The target is a cytoplasmic protein from Pezizomycotina, or possibly one domain of it.

Target sequence: MSEQESSPNYGRPLTDATLTIRVIKSFEYRTCKNAVLHHLDLTTLTAGELKEKVREHVKTMSGWKVYKNLELDTLKLYTKAQGTKTSNLIINMEDKDDSFVFRDDAKTLAEYGCEHETEISFFNWEAYAAFKANPVEKW

Starting nanobody, numbered sequentially along the chain: EVQLVESGGGLVQAGGSLRLSCAASGSISSGSIMGWYRQAPGKQRVVVASISSEGRTIYSNSVKGRFTISRDNAKNTVYLQMNSLKPEDTAVYYCWLLQDISERYWGQGTQVTVSS

Predicted structure:
């Protein structure tokens, strides 16, 4: 009767989760770079804290040189391990009225529904708004 | 390895003010974020305010305009100026420090009681 074993356990607890932060340089050229963050407590870590730590990472780590001058201000859900999917290579556009945007910096990531292996985009709002209004991608 | 010592709590009348302090000792990174949570009896801890080493502040909606967070990086000390206190601000206030994105330390908490 080990019918199905419980599904392969990608579900680390919310208090010890991995997130991927997709830092977007350009929507037109689909330029982004991922920061993978391990051992996060999503029940205490807020959107504002995440922004601050990723900005610090971009500013200080090698390999991020062309990203250092970006005005990174907006987090938006990209995908979860189980849940929302998108075929858009740069940013999730499956939401209505930008409901996937994390608008309150004081909310925890768990309050936004983040879980182990959630991917979150981090970008400049004005660039995103311009892209939404005229979604022309360049190869 | 990081120790946090809070002070400044107490009993105050509604409309009054208190100033909380929290001094961090030990190995503190220059990129640390410091802040405050509070927990009322029978409720979960909720965010109050935080401040980055560069001075960027975040406040919960329930305290905006009434509370001011500040930080002295040379002393690794964070302060919370609480004005226009209300009975619903009654809680244990916990100082915390986020050293690395995965490394958070908590103080023992200090009681704030606001009488009507």
């Amino acid at each position: 009767m080990s019918e199905q074993e419980s599904s392969p356990n990608y579900g680390r607890p919310l208090t010890d989760a991995t997130l991927t932060i997709r830092v977007i340089k350009s929507f037109e050229y689909r330029t982004c770079k991922n920061a993978v963050l391990h051992h996060l407590d999503l029940t205490t870590l807020t959107a504002g804290e995440l922004k601050e730590k990723v900005r610090e990472h971009v500013k200080t780590m090698s390999g991020w040189k062309v990203y250092k001058n970006l005005e990174l201000d907006t987090l938006k859900l990209y995908t979860k391990a189980q849940g929302t999917k998108t075929s858009n290579l740069i940013i999730n556009m499956e939401d209505k009225d930008d409901s996937f945007v994390f608008r309150d910096d004081a909310k925890t990531l768990a309050e936004y529904g983040c879980e182990h292996e959630t991917e979150i985009s981090f970008f400049n709002w004005e660039a995103y708004a311009a892209f939404k209004a005229n979604p022309v991608e360049k190869w | 390895e990081v120790q946090l010592v809070e002070s400044g709590g107490g009993l105050v009348q509604a409309g009054g003010s208190l100033r909380l302090s929290c001094a961090a000792s030990g190995s503190i990174s220059s990129g640390s974020i410091m802040g405050w949570y509070r927990q009322a009896p029978g409720k979960q801890r909720v965010v109050v305010a935080s401040i980055s080493s560069e001075g960027r502040t975040i406040y919960s909606n329930s305290v905006k305009g009434r509370f001011t967070i500040s930080r002295d990086n040379a002393k690794n000390t964070v302060y919370l100026q609480m004005n226009s206190l209300k009975p619903e601000d009654t809680a244990v206030y916990y100082c915390w420090l986020l050293q690395d994105i995965s490394e958070r330390y908590w103080g023992q908490g200090t009681q704030v009681t606001v009488s009507s």

Every structure and effect described here comes from computational prediction, not measurement.

Our model estimates that arginine in place of the binder's Gly31, lysine in place of Ile58 and glutamine in place of Ser102 together greatly diminish binding. In the starting design, the Gly31 backbone in CDR1 hydrogen-bonds to target Lys53, Ile58 in CDR2 rests against target Gly48, Asp105 and Ala106, and Ser102 in CDR3 touches target His39. The mutant cannot be placed reliably on the target. Each new side chain is longer and may crowd its site, but their effects cannot be separated. The starting design remains the parent sequence.

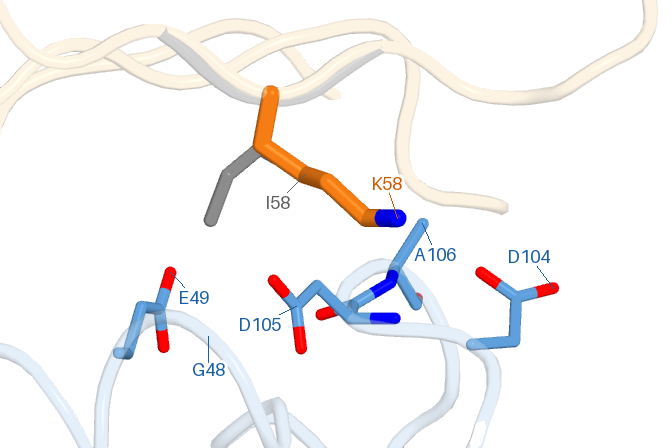
Lysine in place of Ile58, overlaid on the parent's pose near target Gly48, Asp105 and Ala106, with the old side chain gray, the new one orange and target residues blue. In every panel, a dashed line is a polar contact in that particular model; the discussion ignores those that don't recur across predictions.

With asparagine in place of Ser102, the binder is predicted to hold the target more tightly. The serine only lies against target His39, whereas the asparagine hydrogen-bonds to the backbone of His38 in the same strand. Its amide probably has the reach to satisfy a backbone group that the short hydroxyl misses. This mutant becomes the parent sequence.

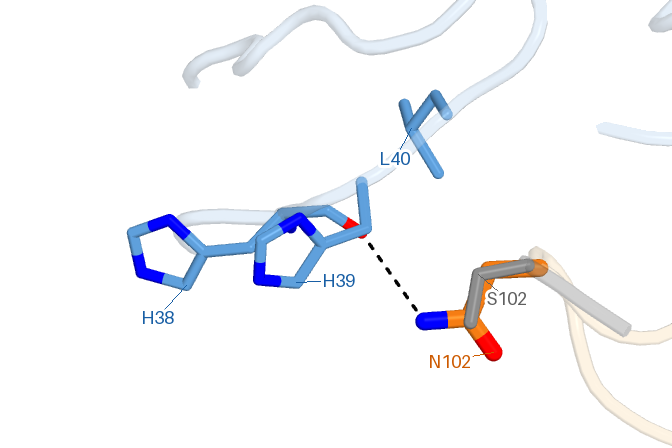
Asparagine in place of Ser102, beside target His38, His39 and Leu40.

The predicted effect of valine in place of the binder's Ile58 is stronger binding. Valine keeps the contacts with target loop residues Asp105 and Ala106 and gives up the one with Gly48. A lost contact does not explain a gain, though a slightly smaller branched side chain may fit more comfortably. Val58 joins Asn102 in the parent sequence.

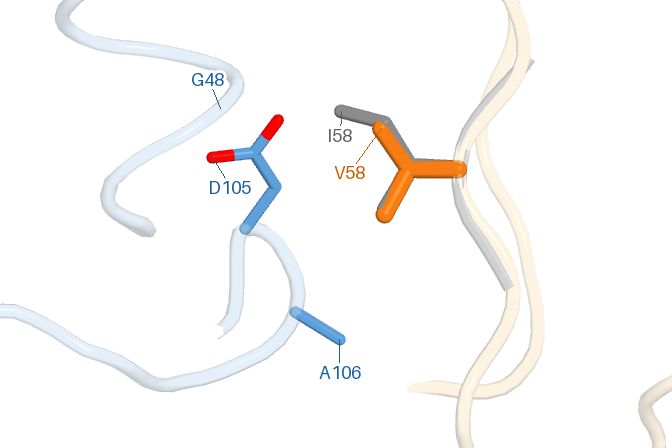
Valine in place of Ile58, with target Gly48, Asp105 and Ala106.

In the presence of glycine in place of Gln99, in CDR3, predicted binding appears diminished. Both residues hydrogen-bond to target Lys53 through their backbone, so the differences lie elsewhere. The binder's Gly31 and Ile33 lose target Lys53, and its Ile101 loses target Leu40. Meanwhile its Asn102 picks up both of those target residues, and its Arg56 meets target Arg55. Glycine may let the loop settle differently, at a net cost in this sequence. The parent keeps Gln99.

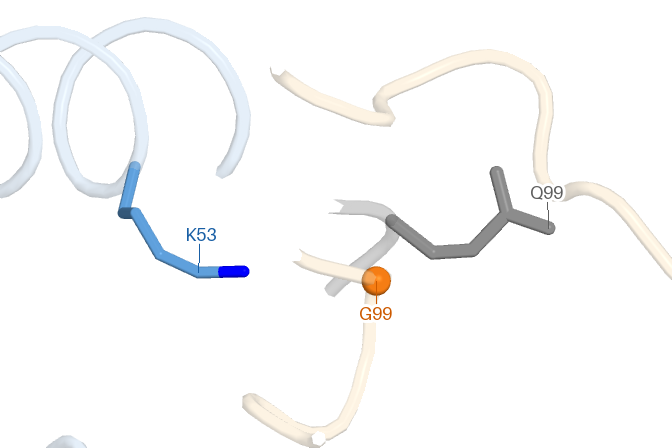
Glycine in place of Gln99, next to target Lys53.

The model estimates that asparagine in place of Ile101, also in CDR3, sharply reduces binding. The isoleucine nestles against target Leu40, Leu45 and Lys53, while the asparagine finds no lasting partner. The binder's Gly31 and Ile33 also let go of target Lys53, and its Glu54 approaches the like-charged target Glu56, although Asn102 gains a hydrogen bond to that lysine. A polar amide is presumably a poor match for leucines and the hydrocarbon stem of a lysine. Ile101 stays.

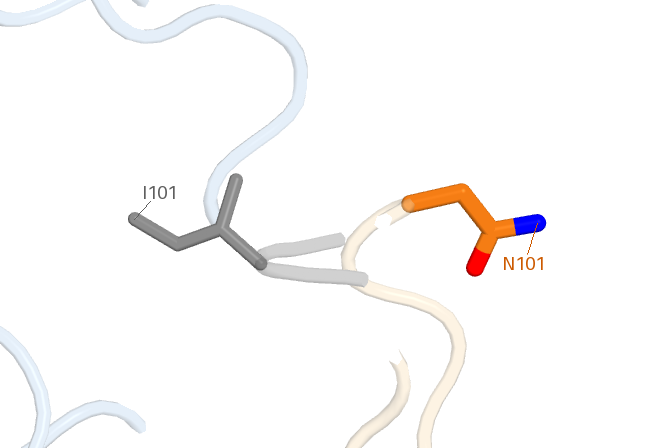
Asparagine in place of Ile101, with the old binder overlaid on the new pose and no target residue near enough to draw.

With serine in place of Gly55, the binder is expected to bind about as tightly as the parent sequence. Neither residue at this CDR2 position makes a consistent contact with the target, so the added hydroxyl seems to have little to help or hinder. The parent sequence is unchanged.

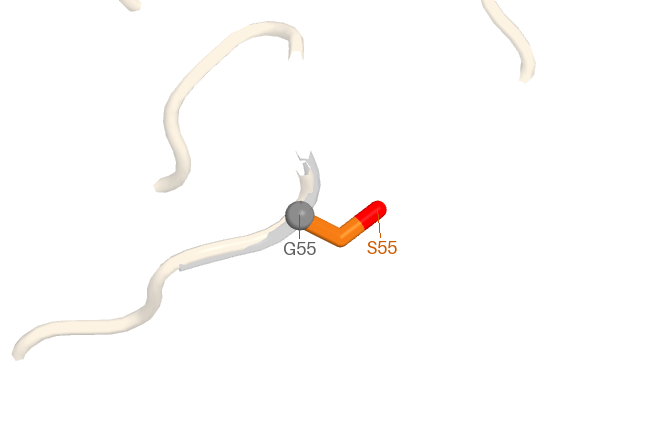
Serine in place of Gly55, with no target residue near enough to draw.

The expected effect of tyrosine in place of the binder's Gly31, valine in place of Leu98 and proline in place of Arg104 is that predicted binding gets much weaker. In the parent, Gly31 bonds to target Lys53, and Leu98 in CDR3 lies across target Glu49 and Lys53. Arg104, later in that loop, touches target Thr44 and forms a salt bridge with Glu49. The mutant has no dependable docked arrangement. Added bulk, a shorter hydrophobic side chain, the lost charge or a constrained backbone could each contribute, and none of the mutations is kept.

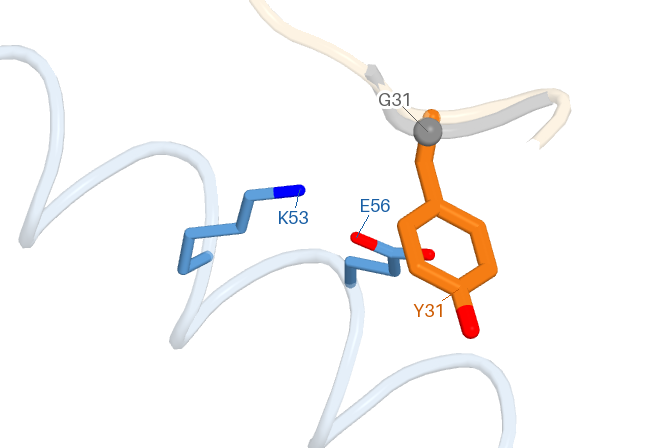
Tyrosine in place of Gly31, overlaid on the parent's pose near target Lys53 and Glu56.

With asparagine alone in place of the binder's Arg104, computed binding appears greatly diminished. The short, neutral amide cannot reproduce the salt bridge to target Glu49, and the model no longer settles on a bound position. This suggests that the current parent relies on the arginine's charge or its reach along target Thr44. The mutation is set aside.

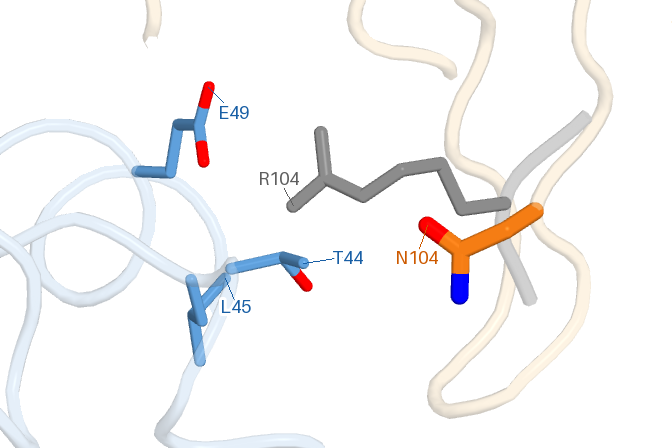
Asparagine in place of Arg104, with target Thr44, Leu45 and Glu49.

Our model estimates that threonine in place of Arg104 also lowers binding substantially. Threonine is short and uncharged too, and again the complex is too uncertain to show new contacts. Two different polar replacements now suggest that, with the rest of this sequence fixed, the link to target Glu49 and Thr44 is hard to spare. The parent retains the arginine.

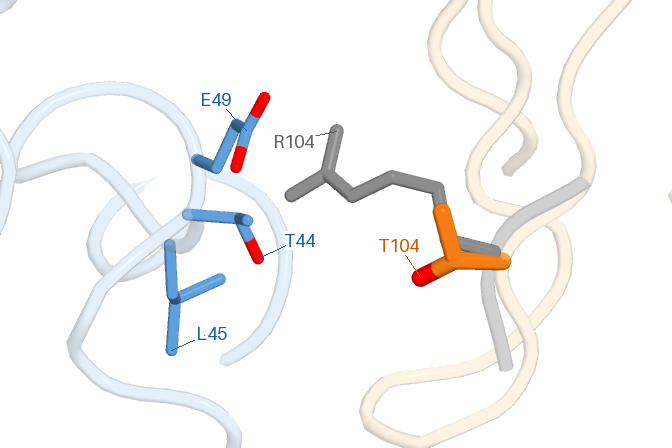
Threonine in place of Arg104, overlaid on the parent's pose near target Thr44, Leu45 and Glu49.

Following the introduction of leucine in place of the binder's Ser52, tyrosine in place of Val58 and arginine in place of Gln99, binding is predicted to be far less tight. Leu52 in CDR2 touches target Glu52, as the serine does. Tyr58 keeps target Asp105 but trades Ala106 for Gly48. Arg99 preserves the backbone bond to target Lys53, and the binder's Arg104 adds a hydrogen bond to target Thr44. These modest shifts do not account for so large a drop. Extra bulk in CDR2 or a positive charge near the lysine might, but neither is isolated. The parent sequence stands.

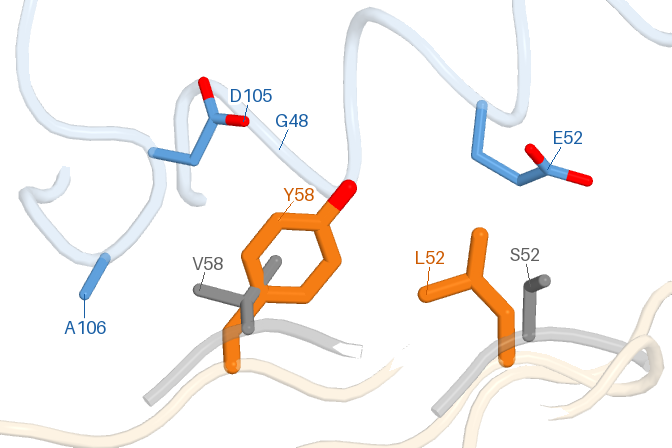
Tyrosine in place of Val58 and leucine in place of Ser52, with target Gly48, Glu52, Asp105 and Ala106.

The computed effect of glutamate in place of the binder's Ile101 is that binding gets much weaker. The isoleucine's contacts with target Leu40, Leu45 and Lys53 give way to a complex the model cannot resolve with confidence. Although a carboxylate could in principle pair with the lysine, it would be costly to bury beside the leucines. Taken with the asparagine mutant, this points to a preference for a nonpolar side chain, and Ile101 is retained.

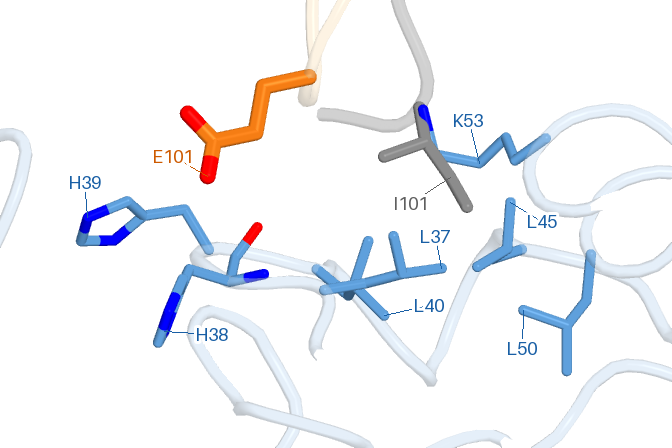
Glutamate in place of Ile101, with target residues including Leu40, Leu45 and Lys53.

In the presence of valine in place of Arg56, in CDR2, modelled binding appears reduced. The arginine lies against target Glu52 and forms a salt bridge with it, while sitting close to the like-charged target Arg55. Valine still touches the glutamate but has neither charge interaction. The salt bridge is apparently worth more than relief from the repulsion, and the parent keeps Arg56.

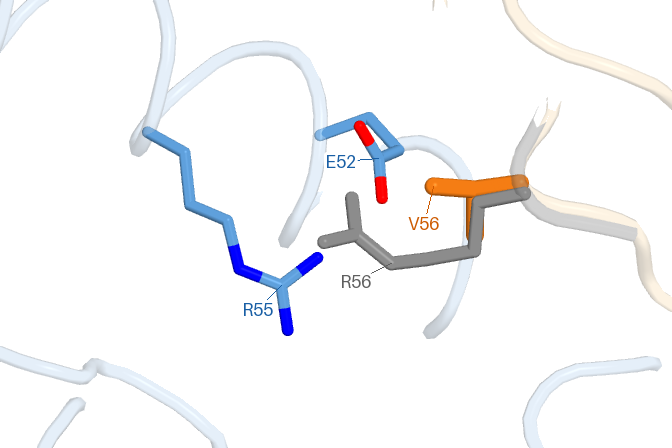
Valine in place of Arg56, with target Glu52 and Arg55.

The model estimates that serine in place of the binder's Gly55, glycine in place of Gln99 and asparagine in place of Arg104 together boost binding. Ser55 remains clear of the target, and Gly99 keeps the backbone bond to target Lys53. Asn104 gives up the salt bridge and only grazes target Asp41 and Thr44. The framework now contributes more: the binder's Tyr37 hydrogen-bonds to target Glu49 and leans on Thr44, and its Val47 meets target Thr46. In exchange, the binder's Gly31, Ile33 and Leu98 lose target Lys53, Glu52 and Glu49, respectively.

Singly, these mutations are predicted to be neutral, harmful and very harmful, so the gain belongs to the combination. Perhaps a more flexible CDR3 without the long arginine lets the binder shift until Tyr37 takes over at the glutamate. All three enter the parent sequence.

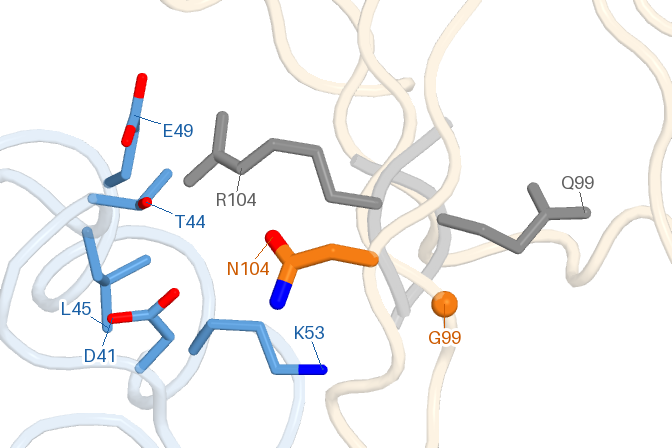
Asparagine in place of Arg104 and glycine in place of Gln99, with target Asp41, Thr44, Glu49 and Lys53.

With aspartate in place of the binder's Gly31, asparagine in place of Ser52 and proline in place of Glu54, the binder is expected to bind much less tightly. Gly31 only brushes target Glu56, and the aspartate puts a like charge beside it. Asn52 maintains the contact with target Glu52. Pro54 in CDR2 escapes the repulsion from target Glu56 but forfeits a salt bridge to Lys59. The binder's Ile33 also loses target Glu49, while its Asn104 gains a hydrogen bond to target Asp41. The charge changes are plausible causes, though no single mutation can be blamed. None is carried forward.

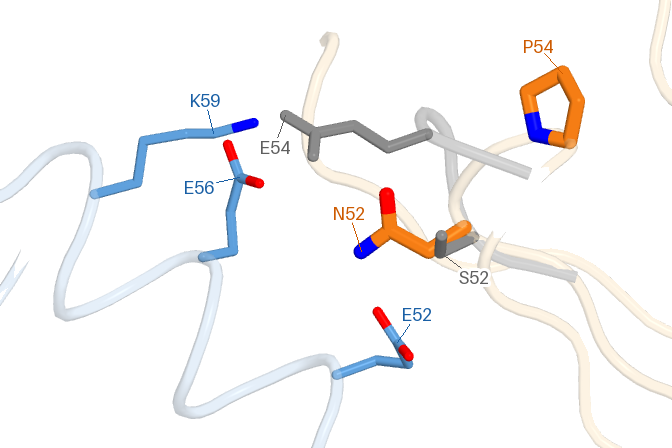
Asparagine in place of Ser52 and proline in place of Glu54, with target Glu52, Glu56 and Lys59.

The effect of aspartate in place of both Ile33 and Leu98 of the binder, with tryptophan in place of Asn102, is predicted to be far weaker binding. In the parent, Ile33 in CDR1 covers target Glu49 and Lys53, and Leu98 also rests on that lysine. Asn102 touches target Leu40 and hydrogen-bonds to Lys53 and the His38 backbone. No trustworthy bound structure emerges for the mutant. It replaces nonpolar cover with negative charge near a glutamate and swaps a compact amide for a large ring, and either could be responsible. The parent sequence is kept.

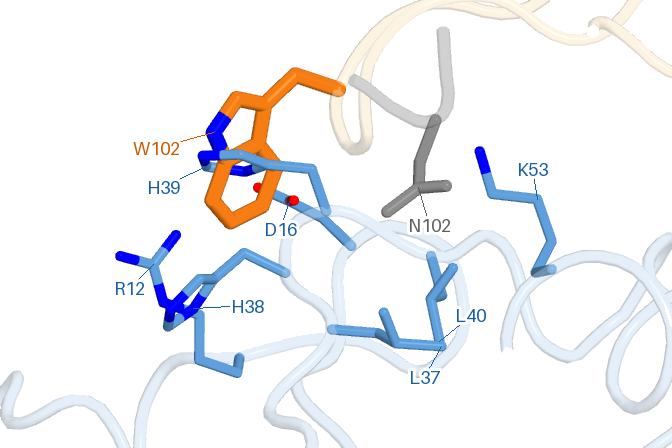
Tryptophan in place of Asn102, overlaid on the parent's pose near target His38, Leu40 and Lys53.

The best design carries Ser55, Val58, Gly99, Asn102 and Asn104. It has a confidently modelled interface and is predicted to bind far better than the starting nanobody.

Final sequence: EVQLVESGGGLVQAGGSLRLSCAASGSISSGSIMGWYRQAPGKQRVVVASISSESRTVYSNSVKGRFTISRDNAKNTVYLQMNSLKPEDTAVYYCWLLGDINENYWGQGTQVTVSS

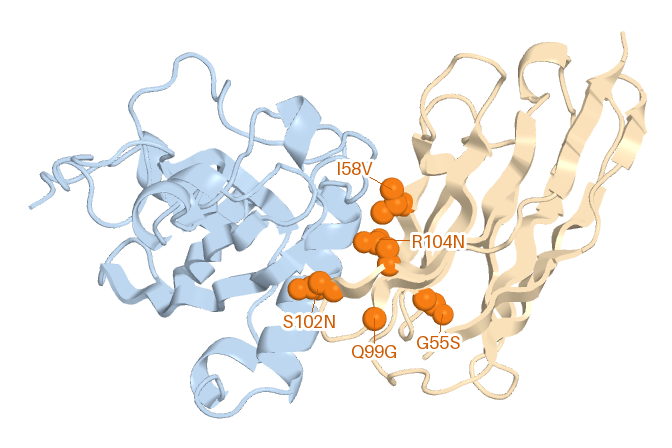
The final complex, with the target pale blue, the binder pale orange and the side chains that differ from the start as orange spheres.

The predictions favor a binder that covers the target's helical Glu49 and Lys53 with nonpolar side chains, here Ile33, Trp96 and Leu98, while supplying hydrogen bonds around them. Target Glu49 appears to need a polar partner, either the binder's Arg104 or, in the final arrangement, its Tyr37 and Ser50. Target Lys53 bonds to the binder's Gly99 backbone and to Asn102, whose amide also suits the target's His38 backbone. Along the helix, the models favor the binder's Arg56 opposite target Glu52, and they pair its Glu54 with target Lys59. Valine is the best residue tried at binder position 58, beside target Asp105 and Ala106, and framework residues Tyr37, Val47 and Trp106 cover the target loop at Thr44 and Thr46.

The predictions argue against polar replacements for the binder's Ile101, which faces target Leu40 and Leu45 in earlier parents, although it makes no steady contact in the final model. Larger residues at binder positions 31, 52 and 58, and acids at 33 and 98, also fare poorly, but they are tested only in combinations. Removing the binder's Arg104 alone is strongly disfavored, and its replacement by asparagine pays off only in the mutant that also carries Ser55 and Gly99.